# Redesigning a nanobody against type II secretion system protein I

The target is type II secretion system protein I from Serratia marcescens.

Target sequence: MRSLSAIEAKTVALWVADNQLTLLQLDPRPPTLAWHSGTTVMAGETWHWRYRGRETSDAGMRAIAIEVRRDPQDRNALVEMLTYRALP

Starting nanobody, numbered sequentially along the chain: QVQLQESGGGLVQAGGSLRLSCAASGTIVSINSMGWYRQAPGKERELVAGILPRGITYYADSVKGRFTISRDNAKNTVYLQMNSLKPEDTAVYYCAVMPRGVLYLGGLADYWGQGTQVTVSS

Predicted starting complex, target first:
Amino acid sequence: MRSLSAIEAKTVALWVADNQLTLLQLDPRPPTLAWHSGTTVMAGETWHWRYRGRETSDAGMRAIAIEVRRDPQDRNALVEMLTYRALP
Amino acid sequence: QVQLQESGGGLVQAGGSLRLSCAASGTIVSINSMGWYRQAPGKERELVAGILPRGITYYADSVKGRFTISRDNAKNTVYLQMNSLKPEDTAVYYCAVMPRGVLYLGGLADYWGQGTQVTVSS
Repeated sequence: MRSLSAIEAKTVALWVADNQLTLLQLDPRPPTLAWHSGTTVMAGETWHWRYRGRETSDAGMRAIAIEVRRDPQDRNALVEMLTYRALP
Repeated sequence: QVQLQESGGGLVQAGGSLRLSCAASGTIVSINSMGWYRQAPGKERELVAGILPRGITYYADSVKGRFTISRDNAKNTVYLQMNSLKPEDTAVYYCAVMPRGVLYLGGLADYWGQGTQVTVSS
């Protein structure tokens, strides 16, 4: 059984990722293939995120990869996910 | 209640092939994001292959070109064809369900199977 603090941190990191993906879906331009990074304050802590577009096997679809870390120097993201959107 | 049952694991020599199956109940594999994860001893679970409702696939770099994910909607079953197996592919393989349109690359999923052991000998 993992500690509640580890579960809570992953939960908040998921909220940070969802928030960034929502903002990206509001932008009519798909993200480029380059990494873009920033921070978000949530639940009293500063969370470090980065995202990029990734090509998929479907030319009409673009993936958005996002990573969220509590410490920007961590090698492994606390949350790493892909979501998908249609290209215009 | 979602249930996922993996099968097809076993012992195989390096360079060999295995086909894993994941029979699902309580969910429909054609409308959810489905994935195969693996966990080697002492390591975290990682996504090795994923498939989205519209058939878009994802593969981890370590397995790209060797593994193929597919599904049979009539049998409500997801497959992982593993070719050119290497000892580093040795792990417990898990089938997982994720929200539509999403693949978690780490060990986060809505539902997991119990896992099937794959052991690749040199």

All structures and binding effects here are computed rather than measured, and may be mistaken.

## Round 1: Leu52Tyr and Leu108Trp

With Leu52Tyr in CDR2 and Leu108Trp in CDR3, the nanobody ranks worse than the starting design. Originally, Leu52 rests against target Tyr84 and Leu108 against Leu14 on a target helix. The variant has no reliably modelled position on the target. The larger rings may crowd these sites, but their effects cannot be separated. The starting design remains the current lead.

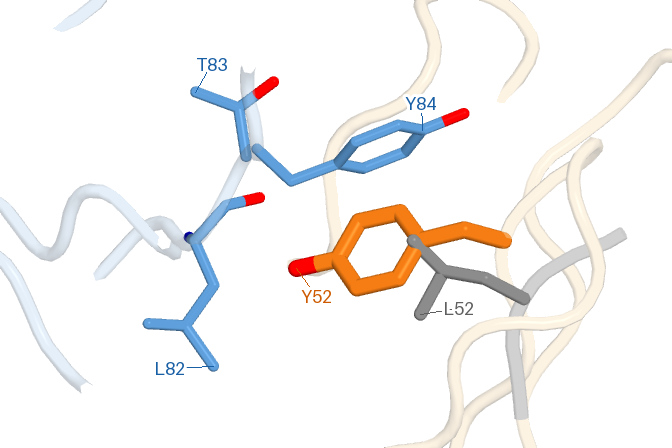
Leu52Tyr near target Leu82, Thr83 and Tyr84, with the old side chain in gray, the new one in orange and the target's residues in blue. Each close-up shows one of several predicted models, with close polar atoms joined by dashes; the text counts only contacts that most of the models share.

## Round 2: Tyr104Arg and Leu108Phe

Tyr104Arg and Leu108Phe, both in CDR3, are together computed to be unfavorable. In the current lead, Tyr104 lies against target Met81 and Leu108 against target Leu14. A charged arginine may be a poor partner for methionine, or phenylalanine may fit awkwardly by the helix. The new complex is too uncertain to tell.

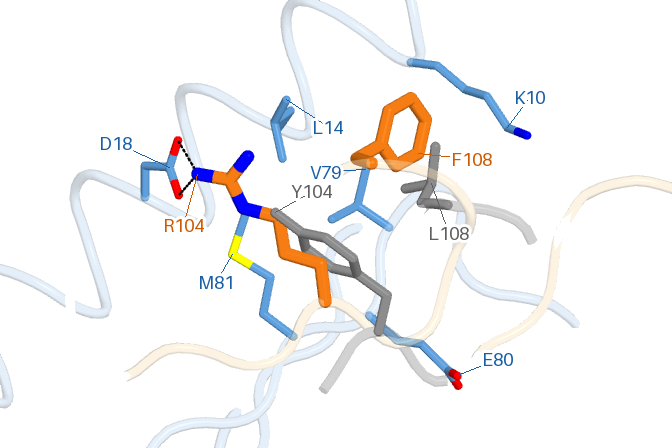
Tyr104Arg and Leu108Phe with target Lys10, Leu14, Val79 and Met81.

## Round 3: Tyr58Lys

Predicted binding is weaker with Tyr58Lys alone. This CDR2 tyrosine covers Leu82 on a target strand, and without it the nanobody cannot be placed with confidence. A flexible, charged lysine probably makes a poor substitute for a broad ring over a nonpolar side chain.

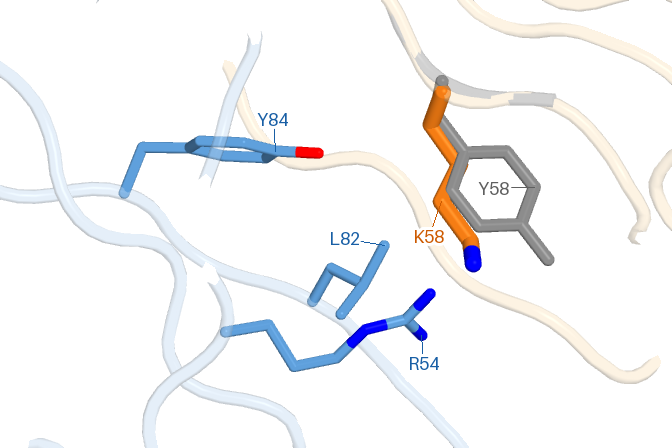
Tyr58Lys laid onto the current lead's pose, beside target Arg54, Leu82 and Tyr84.

## Round 4: Ile56Thr and Gly101Pro

The pair Ile56Thr and Gly101Pro scores below the current lead. Ile56 in CDR2 touches target Thr56, Asp58, Met61 and Tyr84, while the backbone of Gly101 in CDR3 hydrogen-bonds to target Thr83 and to the backbone of Tyr84. No dependable complex emerges for the variant. Threonine offers less nonpolar surface, and proline restricts the backbone and lacks an amide hydrogen, so either could contribute.

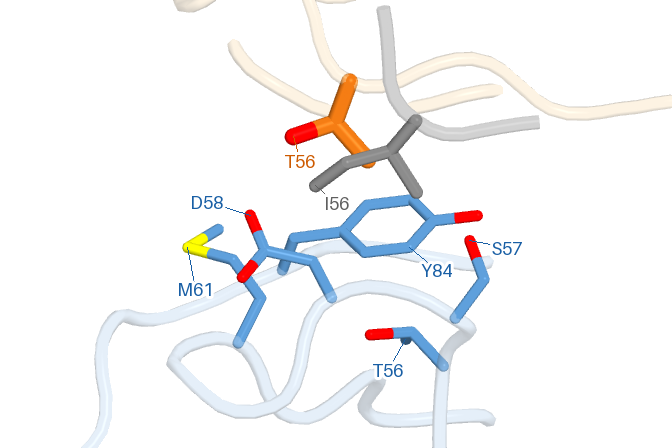
The binder change Ile56Thr among target Thr56, Asp58, Met61 and Tyr84.

## Round 5: Leu52His and Tyr104Trp

Combining Leu52His with Tyr104Trp gives a design that is inferior by the score. The original residues meet target Tyr84 and Met81, respectively, but where their replacements sit is unresolved. Histidine's polarity and tryptophan's bulk are both plausible costs.

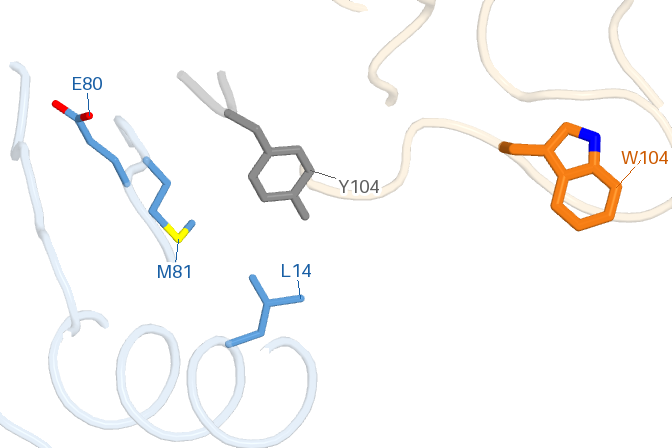
Tyr104Trp superimposed on the current lead's pose, with target Leu14, Glu80 and Met81.

## Round 6: Thr57Pro and Gly106Glu

Thr57Pro in CDR2 and Gly106Glu in CDR3 together rank worse. In the current lead, Thr57 only grazes target Ser57, and Gly106 just reaches target Glu80. These marginal contacts explain little, and the variant's placement is uncertain. Proline might distort CDR2, or the new glutamate might repel target Glu80.

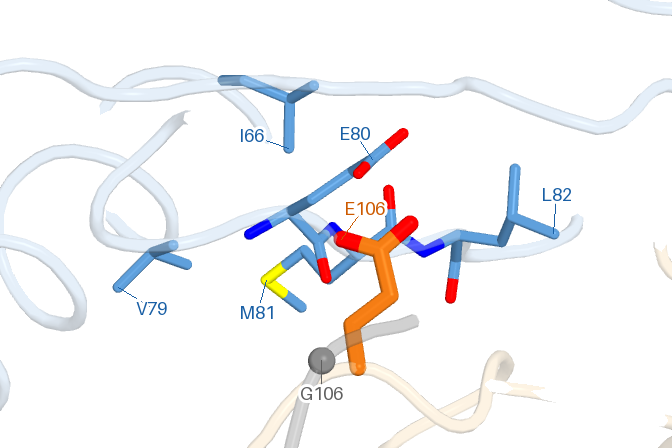
Gly106Glu overlaid on the current lead's pose, near target Val79, Glu80 and Met81.

## Round 7: Leu103Pro

On its own, Leu103Pro is computed to be unfavorable. Leu103 in CDR3 forms a backbone-to-backbone hydrogen bond with target Leu82 and also nestles against Leu82 and Tyr84. The proline variant yields no trustworthy pose. Proline generally suits strand pairing poorly, so it likely disturbs this backbone arrangement as well as removing the leucine side chain.

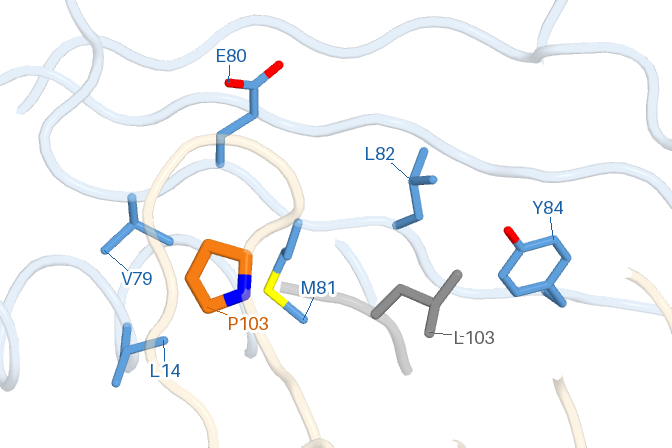
Leu103Pro placed on the current lead's pose, alongside target Met81, Leu82 and Tyr84.

## Round 8: Leu103Val and Leu105Pro

When Leu103Val accompanies Leu105Pro, predicted binding is weaker. Binder Leu103 pairs with the backbone of target Leu82, and Leu105 continues that pairing at target Glu80 while contacting Glu80 and Leu82. The variant's contacts cannot be assigned. Proline may interrupt the pairing, though valine's shorter reach could also matter.

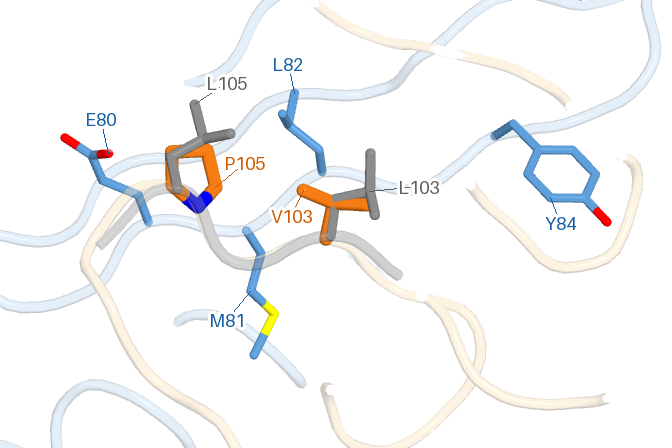
Leu103Val and Leu105Pro along target Glu80, Met81, Leu82 and Tyr84.

## Round 9: Leu105Lys

Leu105Lys scores below the current lead. The leucine lies against target Glu80 and Leu82, and although lysine could in principle form a salt bridge with that glutamate, no convincing complex supports one. Nonpolar contact appears more useful here than an opposite charge.

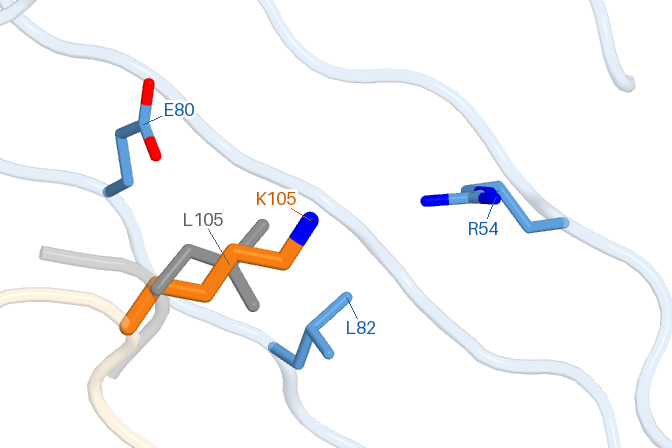
Leu105Lys beside target Arg54, Glu80 and Leu82.

## Round 10: Leu105Ala and Leu108Val

The design carrying Leu105Ala and Leu108Val ranks worse. Both changes shorten CDR3 side chains, the first facing target Glu80 and Leu82, the second facing target Leu14. Lost nonpolar contact is a reasonable guess, but the variant has no settled pose and neither change is isolated.

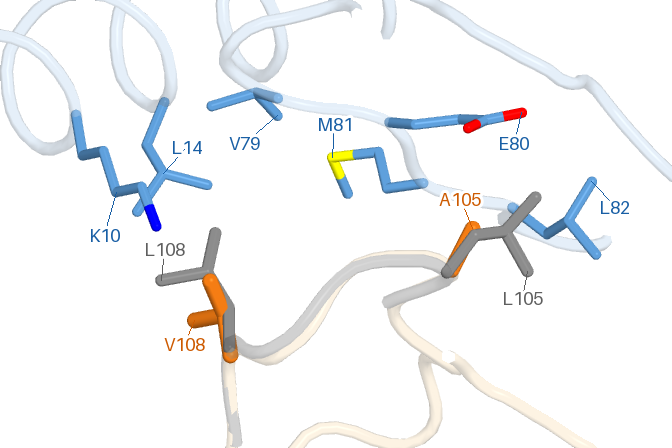
Leu105Ala and Leu108Val mapped onto the current lead's pose, with target Leu14, Glu80 and Leu82.

## Round 11: Tyr58Phe and Tyr104Asp

Tyr58Phe with Tyr104Asp is inferior by the score. Phenylalanine keeps the ring that covers target Leu82, whereas aspartate replaces the ring against target Met81 with a short, charged group. The second change is chemically more drastic, but with an unreliable model of the pair, a cost from losing the Tyr58 hydroxyl cannot be excluded.

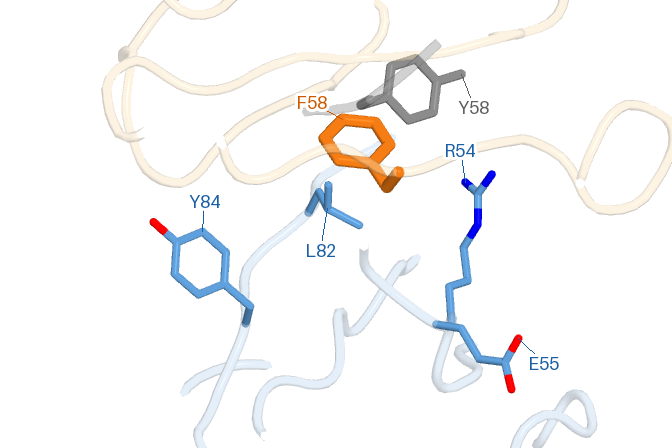
Tyr58Phe near target Arg54, Glu55, Leu82 and Tyr84.

## Round 12: Leu103Lys

Leu103Lys weakens predicted binding. Unlike proline, lysine could keep the backbone hydrogen bond to target Leu82, yet this variant also lacks a credible pose. That suggests the leucine side chain itself matters, with the surface around target Leu82 and Tyr84 preferring a nonpolar partner. The starting design is still the current lead.

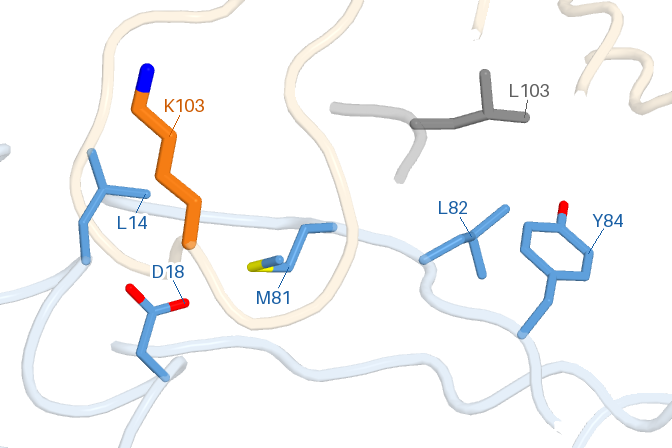
Leu103Lys set onto the current lead's pose, near target Met81, Leu82 and Tyr84.

## Round 13: Gly101Trp

Gly101Trp ranks better, and this design becomes the current lead. Tryptophan keeps glycine's backbone hydrogen bonds to target Thr83 and Tyr84 and adds packing against Met61 and Tyr84. Elsewhere, binder Leu103 loses its packing against target Leu82. The large indole ring seems to more than compensate by covering nonpolar surface that glycine cannot reach.

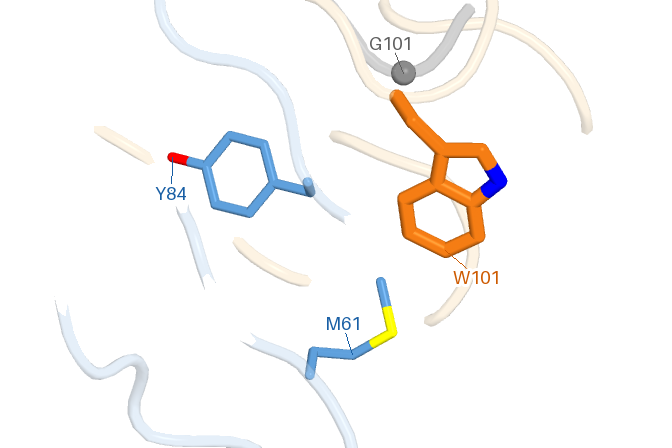
Gly101Trp with target Met61 and Tyr84.

## Round 14: Trp101Lys and Leu105Arg

Trp101Lys plus Leu105Arg scores far below the current lead, so Trp101 and Leu105 stay. Positive charges replace both the ring against target Met61 and Tyr84 and the leucine against target Glu80 and Leu82, and the nanobody's placement becomes uncertain. Rounds 9 and 13 suggest that both sites favor nonpolar contact, though each change's share of the loss is unknown.

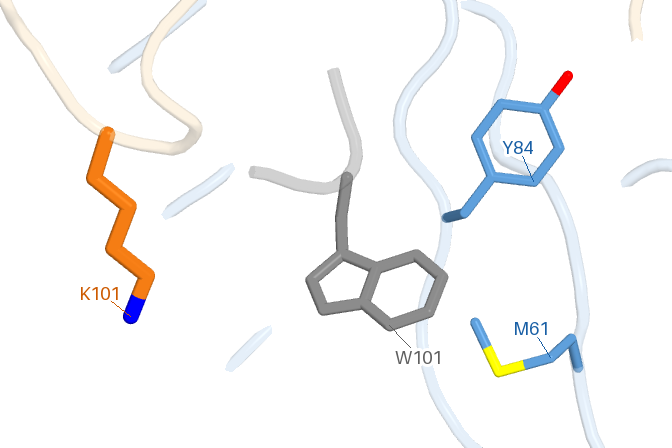
Trp101Lys overlaid on the current lead's pose, beside target Met61 and Tyr84.

## Round 15: Gly106Asn and Gly107Asp

Together, Gly106Asn and Gly107Asp in CDR3 are computed to be favorable, and both join Trp101 in the current lead. Where Gly106 only brushes target Glu80, Asn106 hydrogen-bonds to the backbone of target Ala77, Leu78 and Glu80 and sits against Val79 and Glu80. Gly107 has no consistent contact, while Asp107 makes a backbone hydrogen bond to target Lys10. Nearby, binder Leu108 gains contact with target Val79, and binder Tyr104 loses a contact with target Leu14.

Asparagine's neutral amide can both donate and accept hydrogen bonds, which plausibly suits exposed backbone where the target's loop enters the strand. Neither change is tested alone, so the gain belongs to the pair.

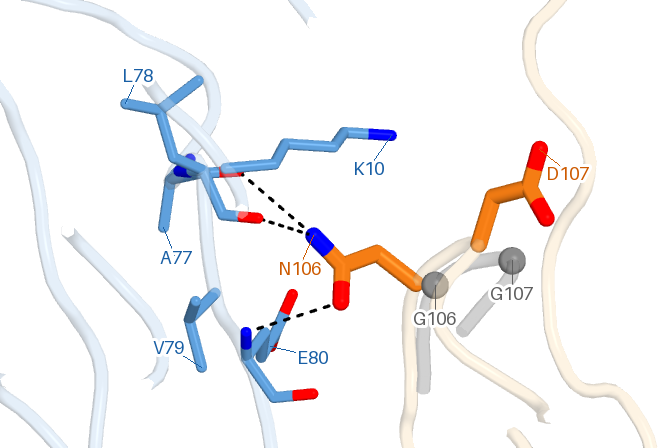
Gly106Asn and Gly107Asp with target Lys10, Ala77, Leu78, Val79 and Glu80.

## Round 16: Ile56Phe and Tyr58Gly

Predicted binding is much weaker with Ile56Phe and Tyr58Gly, and neither is kept. In the current lead, Ile56 fits against target Asp58, Met61 and Tyr84, and Tyr58 covers target Leu82. The variant gives no clear arrangement. Glycine removes the ring and may loosen CDR2, while phenylalanine may be too bulky for the isoleucine's site.

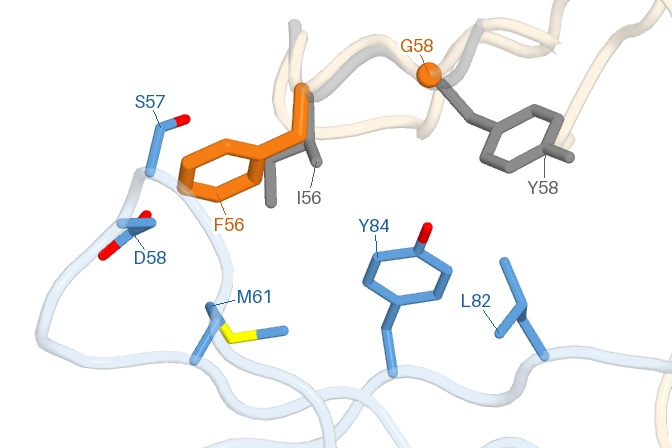
Ile56Phe and Tyr58Gly superimposed on the current lead's pose, with target Asp58, Met61, Leu82 and Tyr84.

## Round 17: Leu52Ile and Ile56Leu

The combination of Leu52Ile and Ile56Leu is superior by the score and becomes the current lead. Ile52 meets target Tyr84 just as the leucine does. Leu56 retains the contacts with target Asp58, Met61 and Tyr84 and recovers one with target Thr56, seen in the starting design. Since the changes alter branching but not size or polarity, a closer fit is the likely explanation, although the similar contacts do not reveal which change matters.

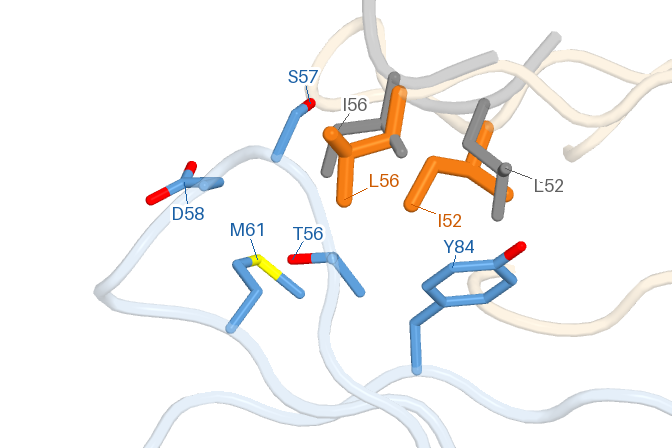
Leu52Ile and Ile56Leu among target Thr56, Asp58, Met61 and Tyr84.

## Round 18: Leu108Glu

Leu108Glu ranks far worse, leaving the current lead in place. Leu108 lies against target Lys10 and Val79. Glutamate forms a salt bridge with Lys10 but gives up that packing. The charge pair apparently fails to repay the lost nonpolar contact and the cost of partly removing a carboxylate from water.

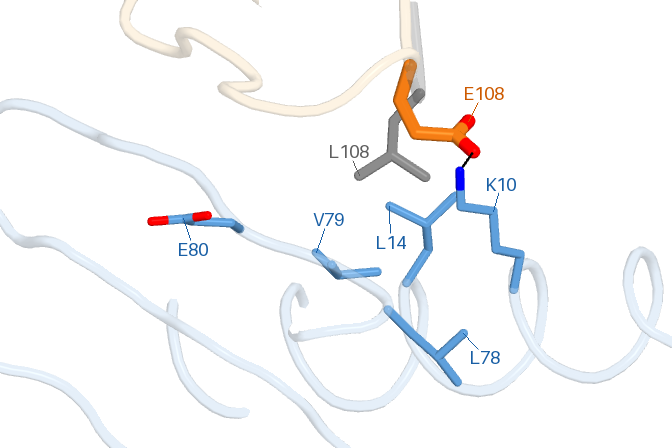
Leu108Glu near target Lys10, Leu14 and Val79.

## The final design

The best design comes from round 17 and ranks far better than the start, with a confidently predicted interface. It carries Leu52Ile, Ile56Leu, Gly101Trp, Gly106Asn and Gly107Asp.

Final sequence: QVQLQESGGGLVQAGGSLRLSCAASGTIVSINSMGWYRQAPGKERELVAGIIPRGLTYYADSVKGRFTISRDNAKNTVYLQMNSLKPEDTAVYYCAVMPRWVLYLNDLADYWGQGTQVTVSS

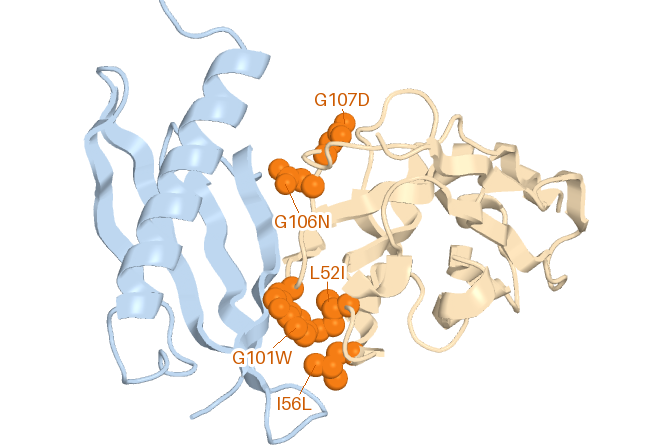
The whole final complex, with the target in pale blue, the binder in pale orange and the side chains that differ from the start as orange spheres.

## What this target wants from a binder

The predictions favor a CDR3 that runs along the target strand, with the backbones of binder Trp101, Leu103 and Leu105 paired to target Tyr84, Leu82 and Glu80. Largely nonpolar side chains surround this pairing. A large aromatic at binder position 101 reaches target Met61, leucines at 103 and 105 cover the strand, and binder Val102 and Tyr104 meet target Met81. Further along, the models favor asparagine at 106, bonding to the target backbone, and leucine at 108 against target Lys10 and Val79. Binder Asp107 accompanies Asn106, but its own contact does not persist in the final model.

In CDR2, the favored combination is aliphatic Ile52 and Leu56 around target Tyr84, with aromatic Tyr58 over target Leu82. The unchanged binder Arg54 forms a modelled salt bridge with target Asp58 and touches Met61, though no round tests its importance.

The predictions argue against proline in the paired stretch of CDR3 and against trading nonpolar contact for charge, as with lysine at binder positions 58, 103 or 105, or glutamate at 108. Rings at 52, 56 or 108 and replacements of Tyr104 also rank worse, but only alongside other changes, so those cautions are less certain.